# Fitting a minibinder to a CGNR zinc finger protein

A surface that mixes greasy side chains with exposed charges poses an awkward problem: a partner has to cover the hydrocarbon without stranding the polar groups beside it. This site, on a zinc finger CGNR domain-containing protein from unclassified Actinomycetota, set leucines and a tryptophan among arginines and aspartates. All structures and binding effects described here were computed, and none was measured.

Target sequence: MFQKDDDPVRLAVDLVNTWDLLEDDPELLRDAASLRRFLARRGYGEALRTSSRDVAEVRALRDSLRVAFTARAEEAAVRELNGVLRRSAARPQFERAGKQWRVEWVGGLADRIGSVTAMSLLEAIRDDGWERFGICAGAPCCCVFVDRSRNRSRRFCSQLCADRVAQALHRERRRANR

Starting minibinder, 68 residues: MLKIEVFAAIEPLEGDRIRVTLILIVDGEIKAKAIIEIPAKDFTKIINNDKYKKFMKAVREYRRRNKQ

Here is the predicted structure of the unmutated complex.
């Protein structure tokens, strides 16, 4: 159940970032309740039913989406995202929402998420450009992001991470130049 | 209280591989560093890599000192 105010690009990015290699326990999508909270927090309705199978499938989807962010080239990222679309079995249907028609993705939970997120990332590549996709080079962060800034200058998921990396690199250069 | 900073950098490589660089800094000094190259699709399996395990063991040890 994906609503008018959702942001499927943000959903994809946030989903990939639910696994953090720098945490003592990297897996942040631990159970059905955490998956429900994750989706609800992002405007994807509390009415969604979730099971342990859904968690496993969404984790696998997350890992496939991450591969697109770690690609060296646009063509490889598109191939990976097309693979996600192919494996996701959700189908678009027009549904009536009051006096408006809207697209509703019908299928299992992971299939709906996979279809929506992969399609949105492909549209972002088409409309905004592959160069906006990035992996944060900061700590405590190895997050992926899509740069939505006007001047396409972002290399980090946040200014805090950018500042941390700049400080670390400055210390490395001083040590190397002794 | 120790100032503990943990950094990770991920670089795409040829052949759908990645390089993961891990740096532990404690009170301004580098205490551990690891460089791990793996297929991108194996990213989450990094937790099974011996260099990653050794690195995170060091991180946990320093974090434990701050809890005393």
């Amino acid at each position: 159940m994906f609503q008018k105010d959702d942001d499927p690009v943000r959903l994809a990015v946030d989903l990939v970032n639910t696994w953090d290699l720098l945490e003592d326990d990297p897996e942040l999508l631990r159970d059905a309740a955490s998956l429900r909270r994750f989706l609800a927090r992002r405007g994807y309705g509390e009415a969604l039913r979730t099971s342990s199978r859904d968690v496993a499938e969404v984790r696998a989807l997350r890992d496939s989406l991450r591969v697109a962010f770690t690609a060296r080239a646009e063509e490889a990222a598109v191939r990976e995202l097309n693979g996600v679309l192919r494996r996701s079995a959700a189908r678009p249907q027009f549904e009536r929402a009051g006096k408006q028609w809207r697209v509703e993705w019908v299928g299992g939970l992971a299939d709906r998420i996979g279809s929506v997120t992969a399609m949105s990332l492909l549209e972002a590549i088409r409309d905004d450009g592959w160069e906006r996709f990035g992996i944060c080079a900061g700590a405590p962060c190895c997050c992926v992001f899509v740069d939505r800034s006007r001047n396409r200058s972002r290399r980090f998921c946040s200014q805090l991470c950018a500042d941390r990396v700049a400080q670390a690199l400055h210390r490395e250069r001083r040590r190397a130049n002794r | 209280m120790l100032k503990i900073e943990v950094f990770a950098a991920i670089e795409p490589l040829e052949g759908d591989r990645i390089r993961v660089t891990l740096i532990l800094i404690v009170d301004g000094e580098i205490k551990a560093k690891a460089i791990i190259e793996i297929p991108a699709k194996d990213f989450t399996k990094i937790i099974n890599n011996d260099k990653y395990k050794k690195f995170m063991k060091a991180v946990r040890e320093y974090r434990r000192r701050n809890k005393q």

The binder's first strand ran past target L22, I135 and A139, its first helix covered target W19, and its second helix reached target D24. Each mutant was built on and compared with the reference, the best design up to that point. Replacements always refer to the binder.

## 1. V6I+L22F

V6I+L22F was predicted to bind worse than the starting design. On the first strand, I6 touched target L22 as valine had, while F22 on the second strand turned a glancing contact into packing against target L21 and L22. Binder K3 also came near target R171, a possible repulsion that may have offset the extra hydrophobic contact.

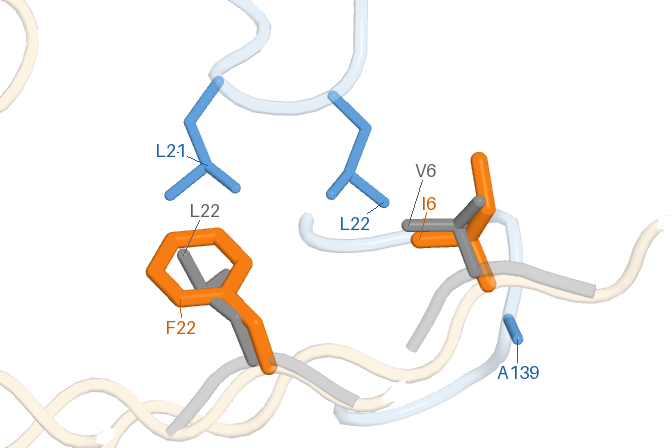
V6I+L22F beside target L21, L22 and A139, with old side chains gray, new ones orange and target residues blue. Only one of the repeated predictions is pictured each time, with dashes for its possible hydrogen bonds; a bond that most other predictions lack is treated as absent in the text.

## 2. F7Q+Y52L

Predicted binding was worse with F7Q+Y52L. Q7 kept the phenylalanine's contact with target A139 but lost target R164. In the second helix, L52 still touched target L21 but had no hydroxyl to hydrogen-bond to its backbone. Binder R63 also lost its salt bridge to target D24.

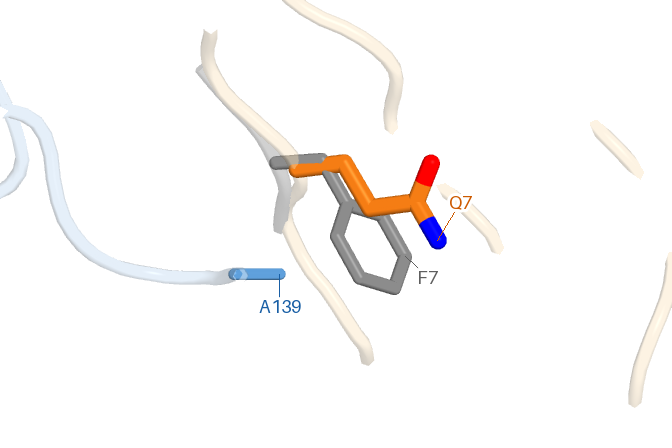
F7Q near target A139, with the old binder superposed on the new pose.

## 3. F43I+M56R

The F43I+M56R mutant was predicted to bind worse. In the first helix, I43 held target W19 and R66 but no longer reached L21. R56, in the second helix, gained a salt bridge to target D24, which methionine had only grazed. Lost contacts at binder V6, I47 and Y52 may have outweighed that gain.

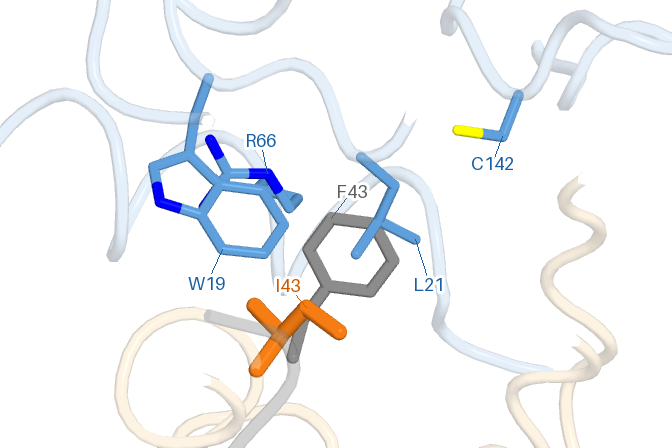
F43I among target W19, L21, R66 and C142.

## 4. L13F+R63E

With L13F+R63E, the prediction was for worse binding. Either side chain at strand position 13 merely brushed target R72. The charge reversal at 63 removed a salt bridge to target D24, plausibly the greater cost, even though binder R60 took up that partner.

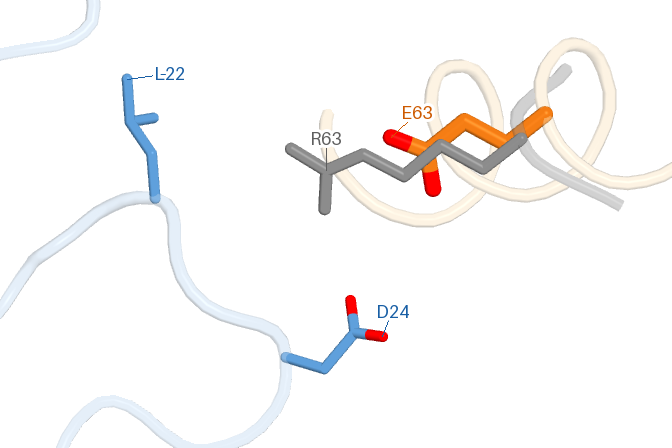
R63E near target L22 and D24.

## 5. A40N+F43H

A40N+F43H was predicted to bind better and became the reference. The loop alanine had hardly reached the target, whereas N40 hydrogen-bonded to the backbone of target V67 and T70 and to the T70 side chain. H43 traded the phenylalanine's packing against target W19 and L21 for hydrogen bonds to R66 and T70. Polar groups apparently suited this edge of the target helix, though the credit belonged to the pair.

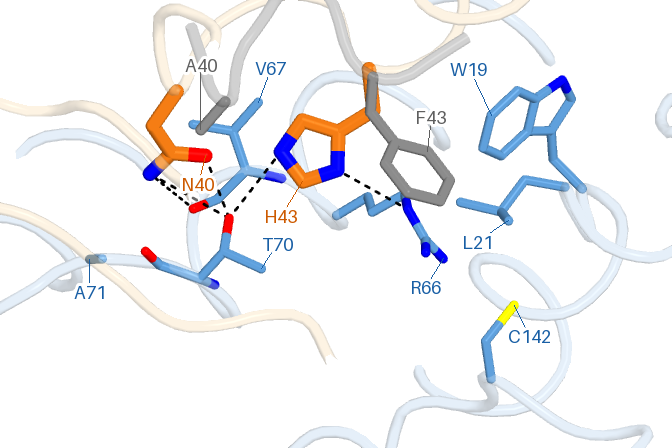
A40N+F43H with target W19, L21, R66, V67, T70, A71 and C142.

## 6. E5D+K41Y

Far worse binding was predicted for E5D+K41Y. The shorter D5, on the first strand, kept the salt bridge to target R171. Y41 lay against target R66, T70 and I135, where the loop lysine had made little contact. Binder N40 lost its bond to the target V67 backbone, and binder P12 and E14 left target R72, suggesting that the new contacts came at the expense of the existing fit.

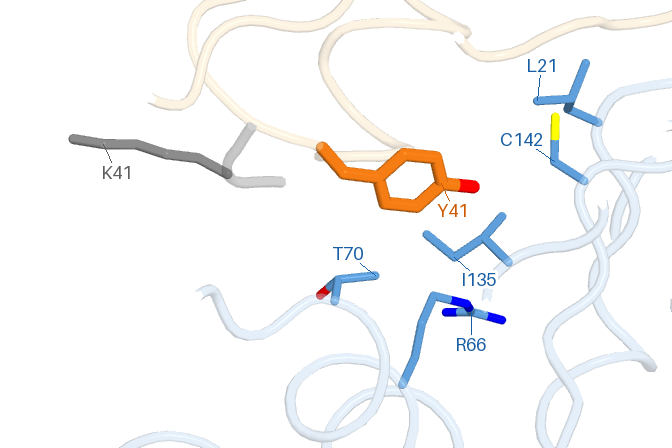
K41Y near target R66, T70 and I135, with the old binder superposed on the new pose.

## 7. E5A+R63Q

E5A+R63Q was predicted to bind far worse. Alanine gave up the salt bridge to target R171, and glutamine gave up both the bridge to target D24 and a hydrogen bond to the target L22 backbone. Neither neutral side chain found a lasting partner, so the loss of charge pairing was a likely cause.

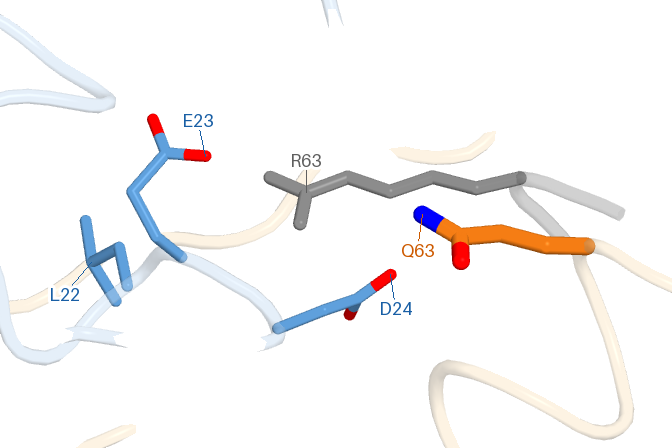
R63Q beside target L22, E23 and D24.

## 8. G28Y+R63H

The model had G28Y+R63H binding worse. Loop residue 28, which had skimmed target R171, now made a backbone hydrogen bond to target R175, an interaction that needs no aromatic ring. H63, shorter than arginine and mostly uncharged, held neither target L22 nor D24. Binder R60 again bridged to D24, apparently without making up the loss.

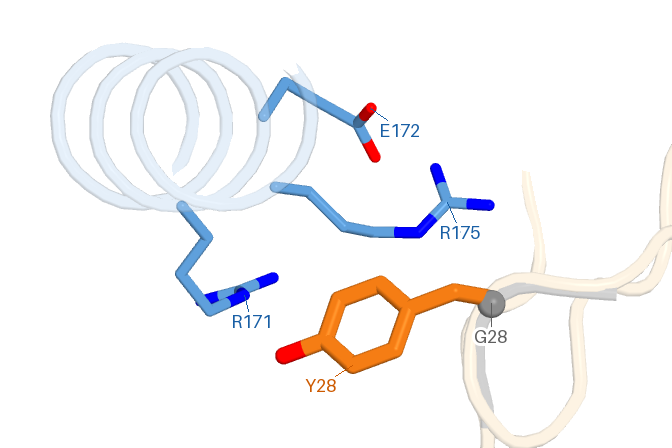
G28Y near target R171, E172 and R175, with the old binder superposed on the new pose.

## 9. V6I+K41L

V6I+K41L was predicted to bind far worse. In the reference, V6 rested against target L22, while K41 only skirted target D63 and V67. The mutant could not be placed reliably on the target, so its contacts offered no explanation.

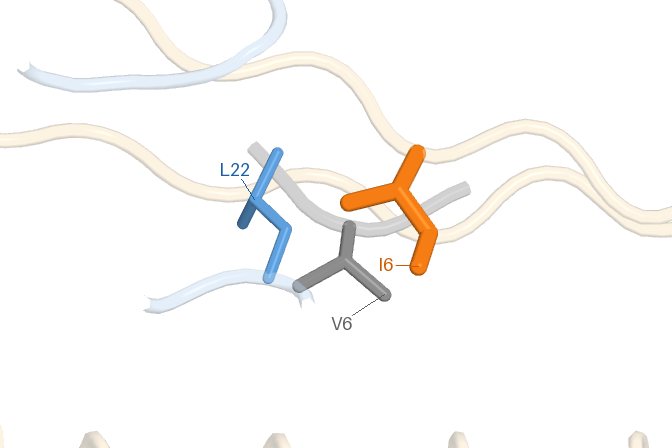
V6I beside target L22.

## 10. N40A+I47V

For N40A+I47V, predicted binding was worse. Restoring alanine erased the hydrogen bonds to target V67 and T70, and binder H43 lost its own to target R66 and T70. V47, in the first helix, sat closer against target W19 than isoleucine had. The result suggested that N40 supported the surrounding polar network, although it was not changed alone.

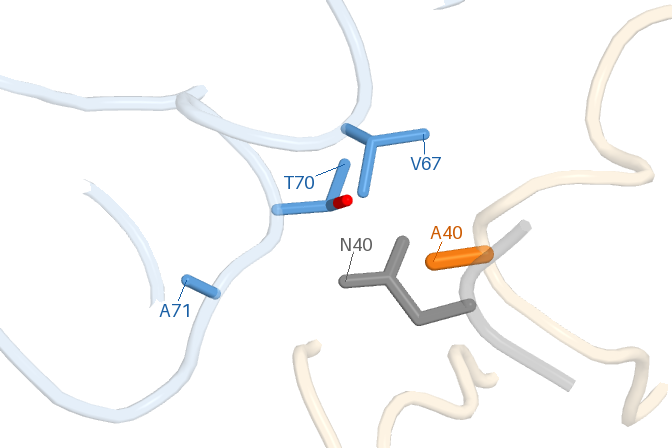
N40A facing target V67, T70 and A71.

## 11. H43D+T44F

The H43D+T44F mutant was expected to bind far worse. D43 formed a salt bridge to target R66 and kept a hydrogen bond to T70, while F44 retained the threonine's contact with target W19 and added D63. Binder E14 left target R72, but these contacts did not account for so large a decline.

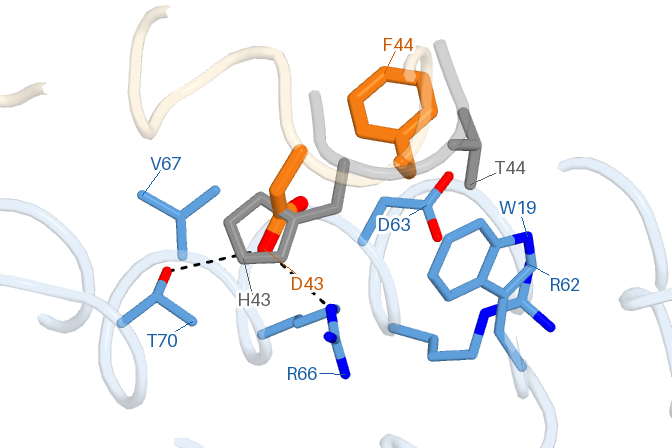
H43D+T44F among target W19, R62, D63, R66, V67 and T70.

## 12. T44P+M56R

T44P+M56R was predicted to bind better, and both replacements were carried forward. Near the start of the first helix, where proline is often tolerated, residue 44 moved from target W19 to D63. R56 replaced the methionine's faint contacts with a salt bridge to target D24 and hydrogen bonds to the backbone of target L21 and E23. Binder A8 and I10 also reached target C142.

A guanidinium group is well suited to an acidic loop with exposed carbonyls. Yet M56R had also appeared in mutant 3, without those backbone bonds, so its value probably depended on the surrounding residues.

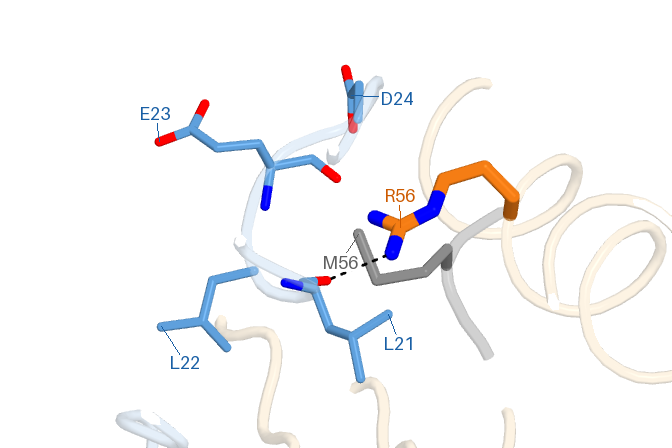
M56R alongside target L21, L22, E23 and D24.

## 13. A8Q+I10K

A8Q+I10K gave far worse predicted binding than the new reference. On the first strand, A8 had touched target C142, and I10 had nestled among target L21, I135 and C142. The mutant's position was too uncertain to assign contacts, but putting an amide and a charge into this nonpolar patch was probably costly.

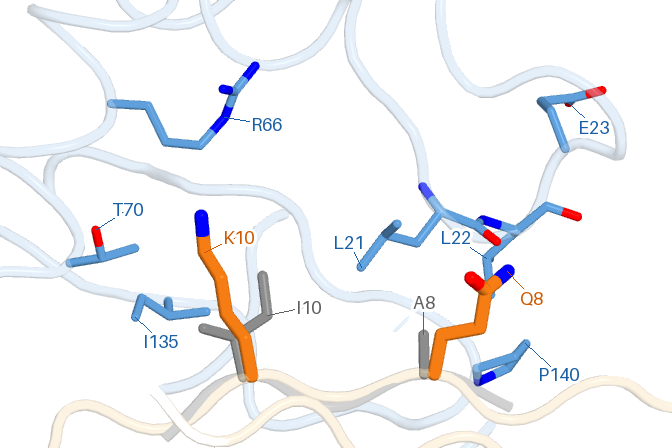
A8Q+I10K near target L21, L22 and I135, with the mutant superposed on the earlier design's pose.

## 14. H43Y+P44S

Worse binding was predicted for H43Y+P44S. In this reference, H43 hydrogen-bonded to target W19, and tyrosine exchanged that bond for packing against target W19 and L21 while staying on R66. S44 touched target W19 and hydrogen-bonded to D63, which proline had simply rested against. Binder R56 lost its packing against target D24, perhaps a sign of a shifted fit.

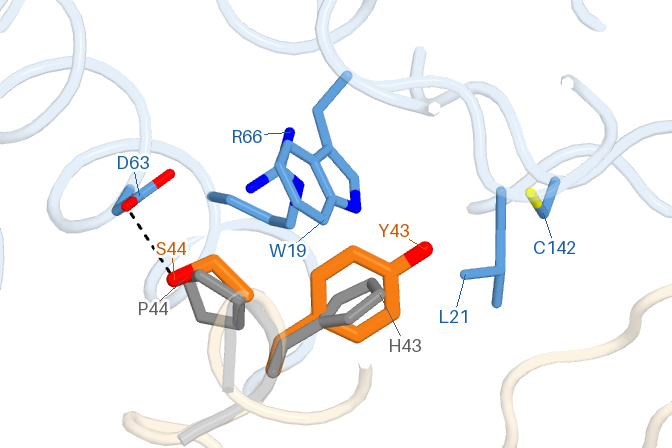
H43Y+P44S with target W19, L21, D63, R66 and C142.

## 15. E14I+K41G

E14I+K41G was predicted to bind worse. On the first strand, isoleucine scarcely met target R72, against which the oppositely charged glutamate had lain. Position 41 remained marginal to target V67, although glycine may have loosened the loop. Binder I10 also lost target I135, and binder I47 lost target W19.

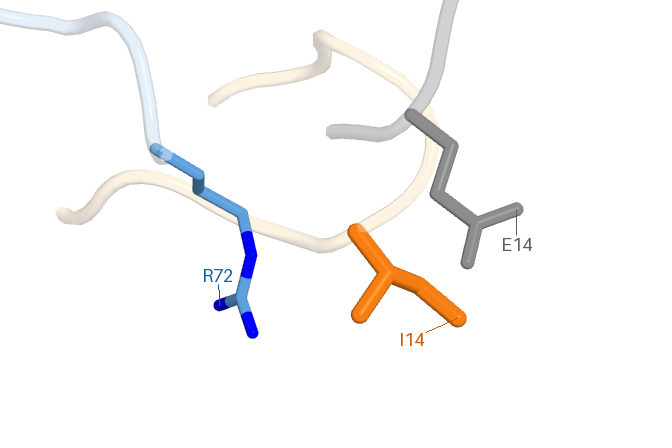
E14I beside target R72.

## 16. L22S+H43D

With L22S+H43D, modelled binding was far worse. Binder L22 had only grazed target L21, while H43 had engaged target W19 and R66. No trustworthy arrangement emerged for the mutant. Serine may have weakened the binder's own core, or aspartate may have been unwelcome near target D63.

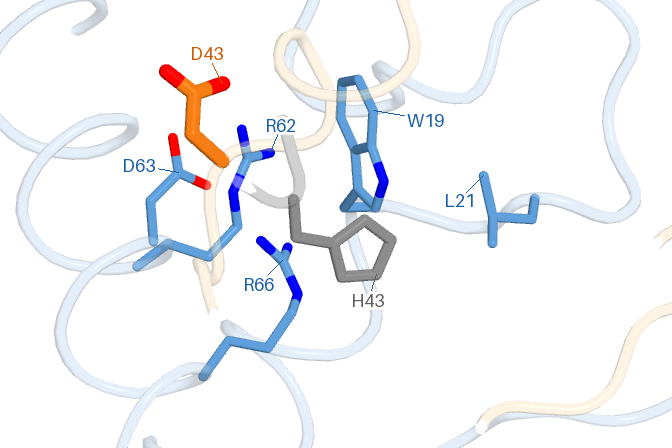
H43D near target W19, R66 and D63, with the mutant superposed on the earlier design's pose.

## 17. A8P+P44L

A8P+P44L was predicted to bind about as well as the reference, and was not kept. P8 extended the alanine's contact with target C142 to L21, L22 and P140, and L44 added target W19 and R66 to the proline's contact with D63. Binder N40, however, lost its packing against target V67 and its bond to the T70 backbone, so gains and losses may have cancelled.

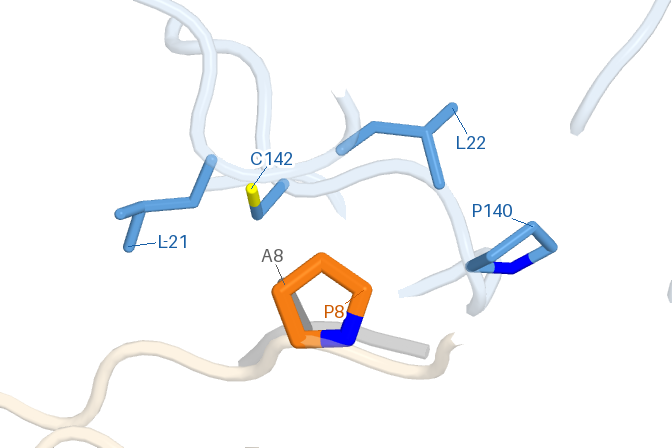
A8P among target L21, L22, P140 and C142.

## What the target wants

The best design was mutant 12, carrying A40N+F43H+T44P+M56R. It was predicted to bind far better than the start, with a confidently modelled interface.

Final sequence: MLKIEVFAAIEPLEGDRIRVTLILIVDGEIKAKAIIEIPNKDHPKIINNDKYKKFRKAVREYRRRNKQ

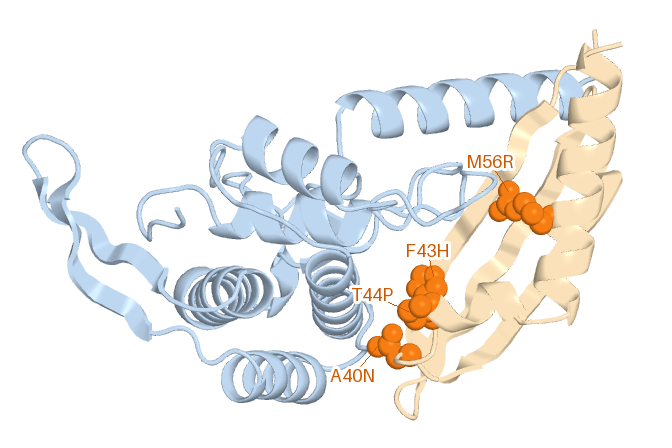
The final complex, with the target pale blue, the binder pale orange and side chains that differ from the start as orange spheres.

The predictions favored a nonpolar first strand, with binder V6, F7, A8 and I10 covering target L22, A139, C142 and I135, and glutamates at 5 and 14 facing target R171 and R72. Along the target helix, they favored neutral hydrogen-bonding groups, binder N40 at target V67 and T70 and binder H43 between target W19 and R66, with binder P44 against target D63. The acidic loop around target D24 was best served by arginines at binder positions 56, 60 and 63.

Since replacements always came in pairs, the cautions remain inferences. The predictions argued against polar side chains at binder positions 8 and 10, aspartate at 43, and replacing E5, K41 or R63. They also gave no reason to add hydrophobic bulk merely for more contact, especially where it disturbed the hydrogen bonds around binder N40.